# Shaping a minibinder for a Sorangium phenazine biosynthesis protein

Our target is a phenazine biosynthesis protein from Sorangium, possibly just one domain of it. The site is a surface of helices and loops with a little strand, mixing hydrophobic side chains, exposed glycines and charged residues.

The target sequence: MDHRSPQSPPHASPQSPPLDAAQALDALLSLVGRDLERWLDLFADDAIVEFPYAPALGAPALLEGKAAIRGHFEGILERFRDLSFRGVRRYLTTDPDVALAELHGSAVILPAGTRYEQDYVLLIATRDGKVVRYREYWNPAAVLEAFGRDLYTHVDAPAGASTDAPANAPSSADRAVTR

We begin with this 64-residue, two-helix binder: MSEKERREALEYVKAELKYLRQMAEQADELAEKNPDNYELIAFAQSNFLFRLIRLIRFIARMAR

Predicted structure:
């Protein structure tokens, strides 16, 4: 490795350096539920999303590519109101392209209005300032508890409702009226 | 509908069909492993049905 230039940044690019994984993780948390398009712009075109515990609820553990990621998260986020995170703890890794964090999320789940509380572990990997891997661990029991058993609720969903329940089903206490 | 909008809609449908296939496979595997847990099986089936209905509504809207 040859170092022959001054310590100042290179002149070839007027833009900031690419995000490292910790910066990308912070951006992901700041945008989710607030600006889906900017959230998606953080991902590489070939990114994957992983949900290692989703098969316990009969859902796939892997999404491949931006179209799949958009469809899935757009659908999930339509189910959440007042999504917020707290207790974010970031952990240093030996690889600046890998970041890991623990956090607590809470939301109101539509249409039933039930409270959902979840502890997450997130692992983010980046390449050239874009997220290439987003791995999200969560407790499947918390999903079942918050959403309950609501057979056929979504068959009767009201016209114009944009609810999606990949791993999250609405509570049986409140059903949508058919139009 | 613009060509850009048509291309984006086709990619969305393609991704959703792939996801639905995977959901069906996972739900079947779950049922095989947990044949007496009817509530869990129904939960997984409800998720699949919801996602399918959402896609059907999208396609119907695009066909108009």
């Amino acid at each position: 490795m040859d170092h022959r230039s001054p310590q100042s940044p290179p002149h070839a690019s007027p833009q900031s350096p690419p995000l490292d994984a910790a910066q990308a993780l912070d951006a992901l948390l700041s945008l989710v539920g607030r600006d889906l398009e900017r959230w998606l712009d953080l991902f590489a075109d070939d990114a994957i999303v992983e949900f290692p515990y989703a098969p316990a609820l009969g859902a796939p553990a892997l999404l491949e590519g931006k179209a799949a990621i958009r469809g899935h998260f757009e659908g999930i986020l339509e189910r959440f109101r007042d999504l917020s995170f707290r207790g974010v703890r970031r952990y240093l890794t030996t690889d600046p392209d890998v970041a890991l964090a623990e956090l607590h999320g809470s939301a109101v789940i539509l249409p039933a209005g039930t409270r959902y509380e979840q502890d997450y572990v997130l692992l983010i990997a980046t390449r050239d300032g874009k997220v290439v891997r987003y791995r999200e661990y969560w407790n499947p029991a918390a999903v079942l508890e918050a959403f309950g058993r609501d057979l056929y609720t979504h068959v009767d969903a009201p016209a114009g409702a944009s609810t999606d329940a990949p791993a999250n089903a609405p509570s049986s206490a409140d059903r949508a009226v058919t139009r | 509908m613009s060509e850009k909008e048509r291309r984006e809609a086709l990619e969305y449908v393609k991704a959703e069909l792939k996801y639905l296939r995977q959901m069906a496979e996972q739900a079947d595997e779950l049922a095989e492993k947990n044949p007496d847990n009817y509530e869990l099986i129904a939960f997984a089936q409800s998720n699949f049905l919801f996602r399918l209905i959402r896609l059907i509504r999208f396609i119907a809207r695009m066909a108009r």

All structures and outcomes here are model predictions, and experiments might tell a different story. Each mutant is compared with the parent sequence, meaning the best binder up to that point.

## 1. F43V

With F43V, on the binder's second helix, predicted affinity falls. The phenylalanine lies against target L57, L144 and F147, whereas valine reaches only L144. The binder also shifts, and its F50 leaves target H154. Valine is probably too small for this hydrophobic patch, and we keep the parent sequence.

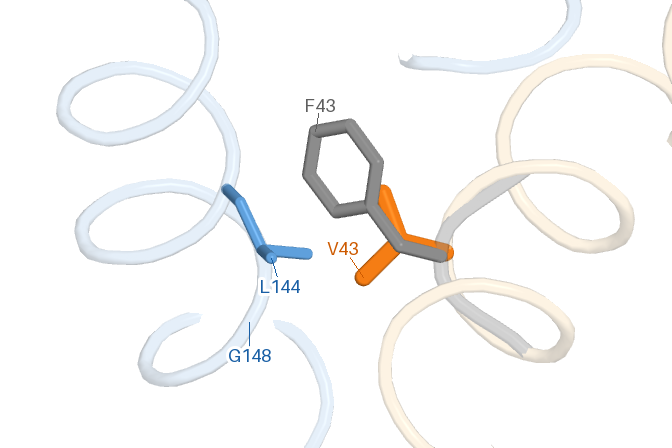
F43V near target L144 and G148, with the old binder overlaid on the new pose; in close-ups the old side chain is gray, the new one orange and target residues blue. Here and below, any dashes link polar atoms that lie close in one sampled model; the discussion ignores those that don't recur across predictions.

## 2. N47E

One turn along, N47E is predicted to boost binding. Asparagine only grazes target P166 and A167, but glutamate forms a salt bridge with target R79. Binder S46 and F50 gain backbone hydrogen bonds to target H154, although binder L40 loses target L144. The new charge pair plausibly steadies this helix, and the mutant becomes the parent sequence.

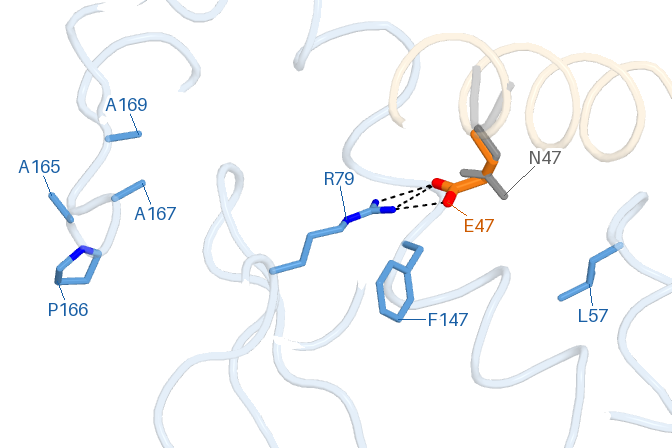
N47E with target residues including R79, P166 and A167.

## 3. Y19D

Predicted affinity decreases sharply with Y19D, on the first helix. Tyrosine covers target P60 and L63, while aspartate retains only P60. More distant contacts go too, including binder S46's hydrogen bond to the target Y152 backbone. A short, charged side chain seems a poor substitute for a ring on this nonpolar surface.

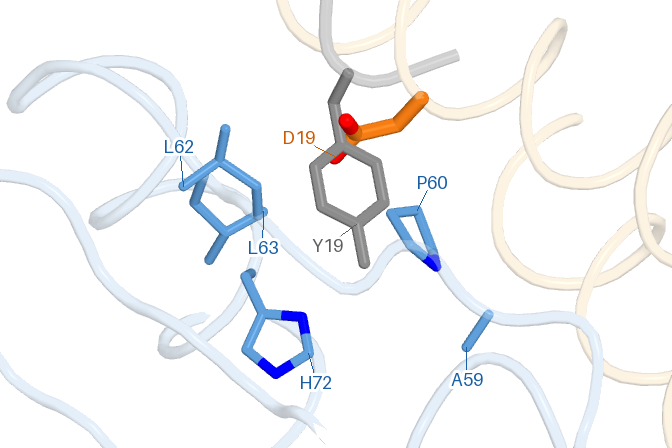
Y19D beside target P60, L63 and H72.

## 4. S46A/E47D

The double mutant S46A/E47D underperforms in silico. Serine hydrogen-bonds to the target Y152 backbone, and its own backbone bonds to target H154; alanine merely rests on target L151. Aspartate keeps the negative charge but loses the bridge to target R79, perhaps because it is shorter. Either edit could be responsible, and neither is kept.

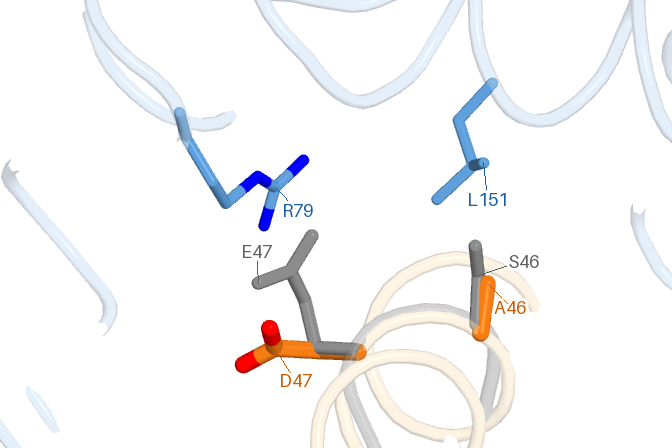
S46A/E47D near target R79 and L151, with the old binder overlaid on the new pose.

## 5. F50I

F50I leaves predicted affinity about level. Phenylalanine sits against target R79 and H154, while isoleucine just brushes R79, and binder S46 loses its hydrogen bonds to target Y152 and H154. The contacts do not explain why this costs so little. With nothing gained, F50 stays.

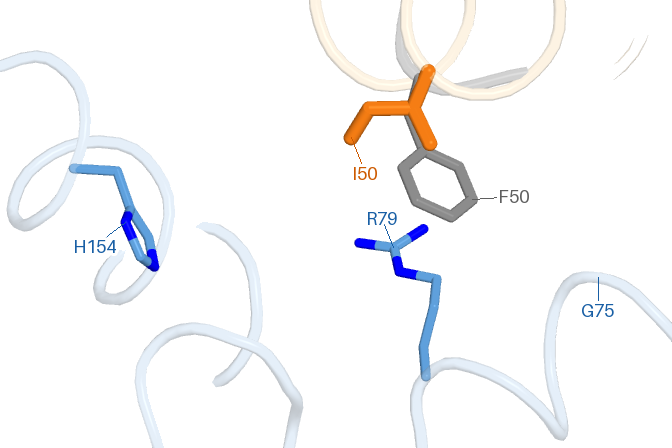
F50I with target G75, R79 and H154.

## 6. I53V

Next comes I53V, and predicted affinity hardly moves. Isoleucine touches target H154 and V155, whereas valine, one carbon smaller, has no lasting partner. That packing apparently contributes little. The parent sequence stands.

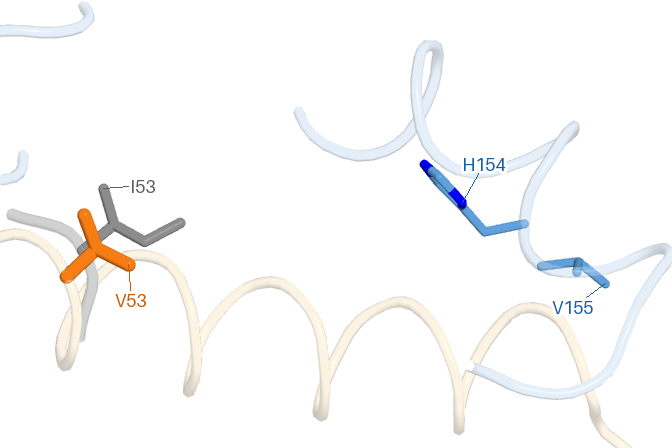
I53V next to target H154 and V155.

## 7. L30Y

Back on the first helix, L30Y is predicted to diminish binding. Leucine fits against target A56, L57 and G58. Tyrosine loses L57, as does binder L40. New contacts appear, including a backbone hydrogen bond from binder A27 to target G58, but they do not compensate. The bulkier ring may disturb the fit around target L57, so we keep leucine.

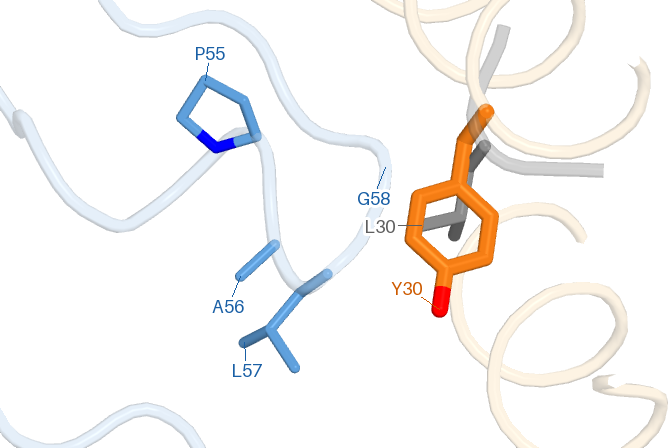
L30Y against target P55, A56, L57 and G58.

## 8. F50M

The F50M mutant performs much like the parent sequence in silico. Flexible methionine preserves the packing against target R79 and H154, though the backbone hydrogen bonds from binder positions 46 and 50 to H154 disappear. Together with F50I, this suggests that position 50 needs no aromatic ring. The edit is not carried forward.

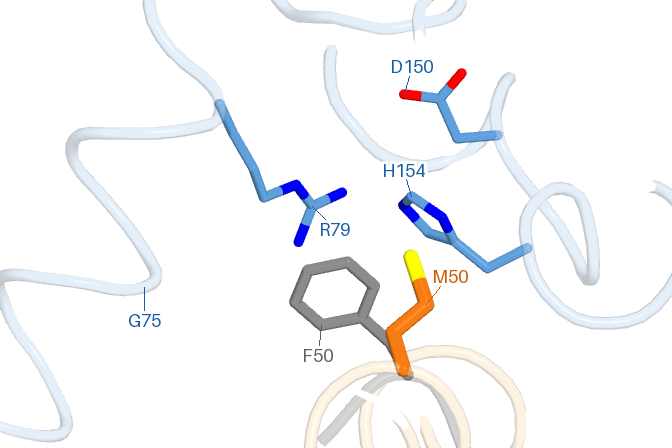
F50M among target G75, R79, D150 and H154.

## 9. E11Q/F43D

Predicted affinity falls steeply for E11Q/F43D. In the parent sequence, binder E11 only skims target A67, while binder F43 nestles among target L57, L144, F147, G148 and L151. The mutant cannot be placed reliably, so its contacts are unknown. Putting a charge into that hydrophobic patch is the likelier cause, although neither edit is tested alone.

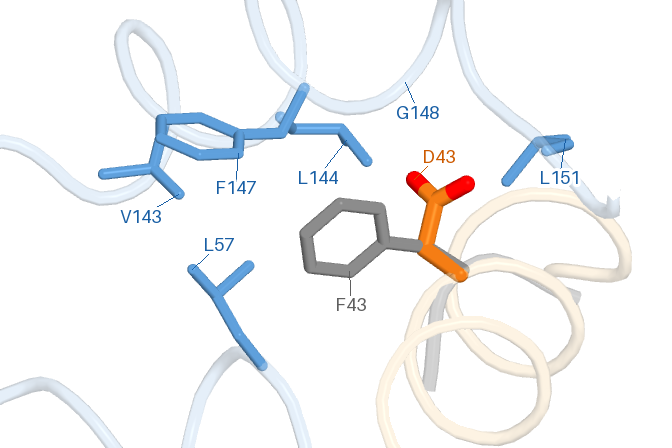
F43D with target L57, L144, F147 and L151, the mutant overlaid on the earlier design's pose.

## 10. E16Y/L30I

With E16Y/L30I, both on the first helix, predicted affinity decreases. Glutamate has only glancing contact with target G71 and H72, and tyrosine settles on G71. Isoleucine keeps leucine's partners, target A56, L57 and G58. These contacts offer no clear explanation or culprit, and we drop both edits.

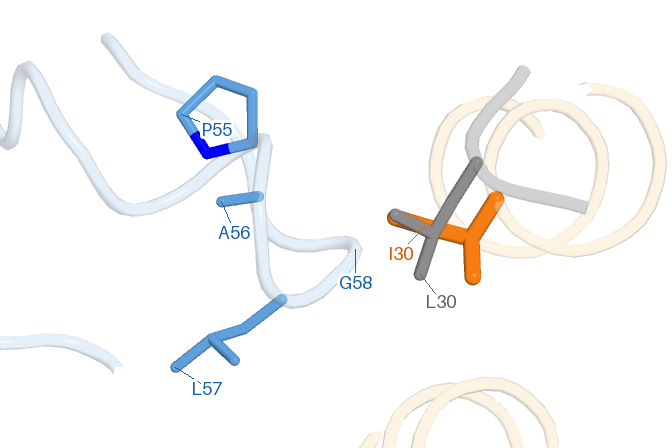
L30I beside target P55, A56, L57 and G58.

## 11. Q26N

Q26N outperforms the parent sequence in silico. Glutamine leans on target G58 and A59. Asparagine stays against G58 and hydrogen-bonds to the A59 backbone, so its shorter reach seems to suit this loop. The gain comes even though binder Q45 and S46 lose their hydrogen bonds to target Y152. We carry N26 forward.

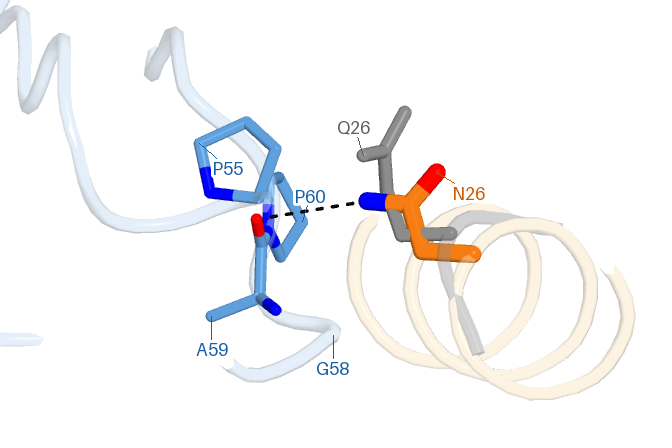
Q26N along target P55, G58, A59 and P60.

## 12. E47P/L49E

A large loss of binding is predicted for E47P/L49E. Proline removes the salt bridge to target R79 and may distort the second helix. Binder L49 only grazes target H154, and neither replacement finds a steady partner. The binder shifts, and its Y19 and R51 lose their hydrogen bonds to target H72. Proline is the stronger suspect, but we cannot separate the edits, and both are dropped.

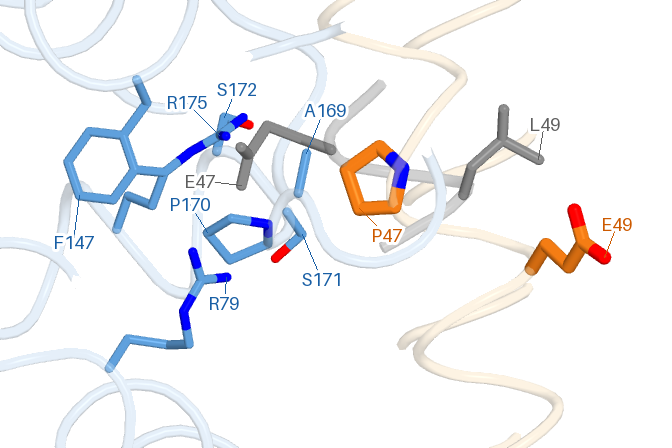
E47P/L49E with target residues including R79, F147 and R175.

## 13. E16M/Y38K

Predicted affinity rises with E16M/Y38K. Where glutamate skims target G71 and H72, methionine lies across target A68 and G71, whose small size leaves room for a flexible, nonpolar chain. Binder Y12 gains packing on target R70 and a hydrogen bond to target E74, and binder F50 reaches target G75. Binder position 38 has no steady target contact before or after. That points toward methionine without proving it, and both edits join the parent sequence.

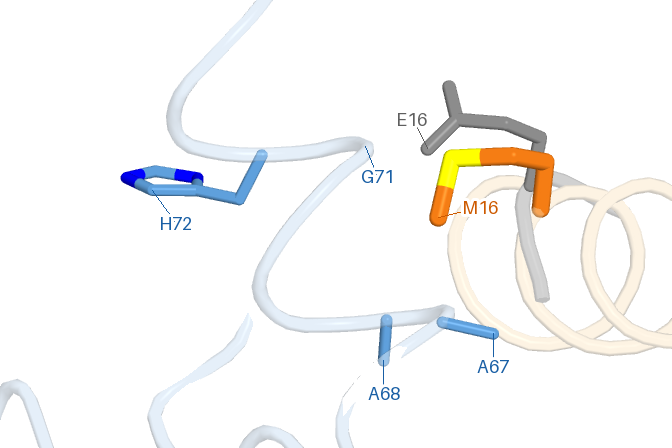
E16M with target A67, A68, G71 and H72.

## 14. Q22M/E47A

Q22M/E47A underperforms by a wide margin in silico. Methionine rests on target P60, as glutamine does. Alanine, however, gives up the bridge to target R79 and only brushes target L151. Binder Y12 also loses its hydrogen bond to target E74. The missing salt bridge fits the earlier results at position 47, though Q22M may contribute. We keep neither edit.

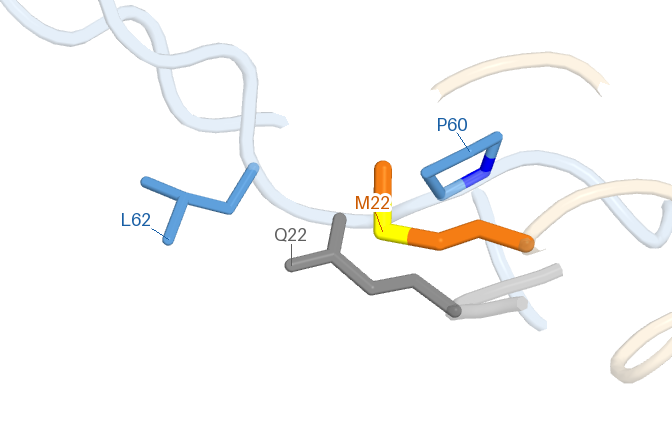
Q22M near target P60 and L62.

## 15. A42G

For A42G, on the second helix, predicted affinity is essentially unchanged. Alanine and glycine both make only slight contact with target L151 and Y152, so the methyl group probably adds little to the interface. Alanine stays.

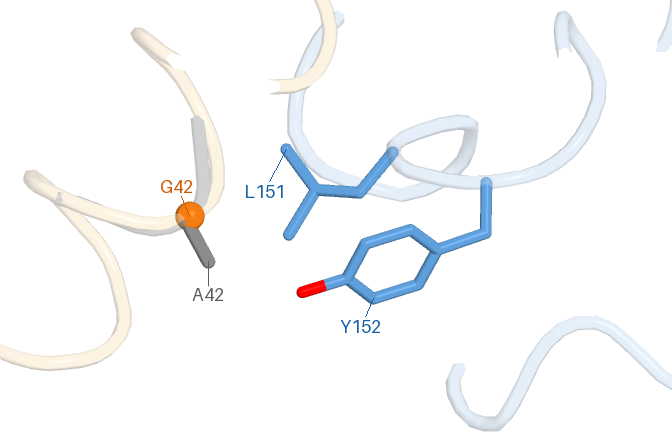
A42G beside target L151 and Y152.

## 16. K33R

K33R, on the first helix, makes no appreciable difference to predicted binding. Neither lysine nor arginine holds a contact with the target, and the positive charge is preserved. We retain the parent sequence.

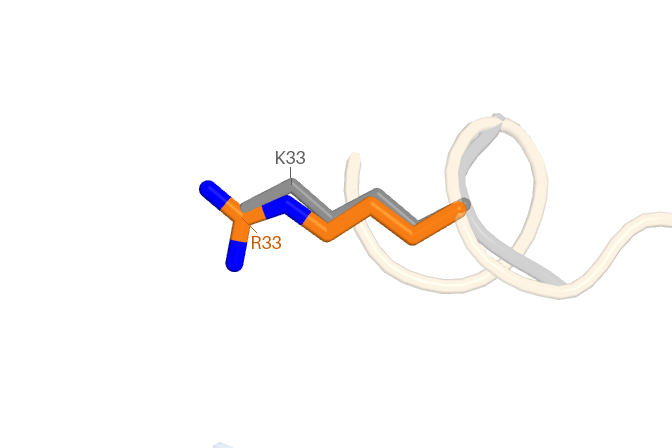
K33R, with no target residue close enough to be drawn.

## What this target wants

The best design is mutant 13, which carries E16M/Q26N/Y38K/N47E. It far outperforms the starting binder in silico, and its interface is modelled with confidence.

The final sequence: MSEKERREALEYVKAMLKYLRQMAENADELAEKNPDNKELIAFAQSEFLFRLIRLIRFIARMAR

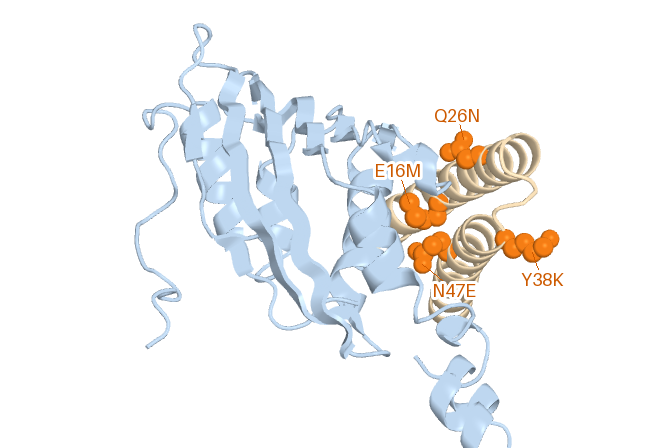
The whole final complex, with the target pale blue, the binder pale orange and side chains that differ from the start as orange spheres.

The predictions favor large rings at two binder positions: F43 in the hydrophobic patch around target L57, L144 and F147, and Y19 over target P60, L63 and H72. They prefer leucine to tyrosine at binder position 30, against target L57. Methionine at binder position 16 appears to suit target A68 and G71, though it is only tested alongside Y38K.

Among polar contacts, they favor glutamate at binder position 47 for target R79, and asparagine at position 26 for the target A59 backbone. Binder S46 bonds to target Y152 and H154 in the final model, but its contribution is never isolated. Salt bridges from binder K18 to target E64, and from binder R54 to target E74 and E78, remain untested.

Binder positions 33, 42, 50 and 53 tolerate the edits tried. What the predictions advise against is shrinking either key ring, putting a charge in its place, or giving up the glutamate that reaches target R79.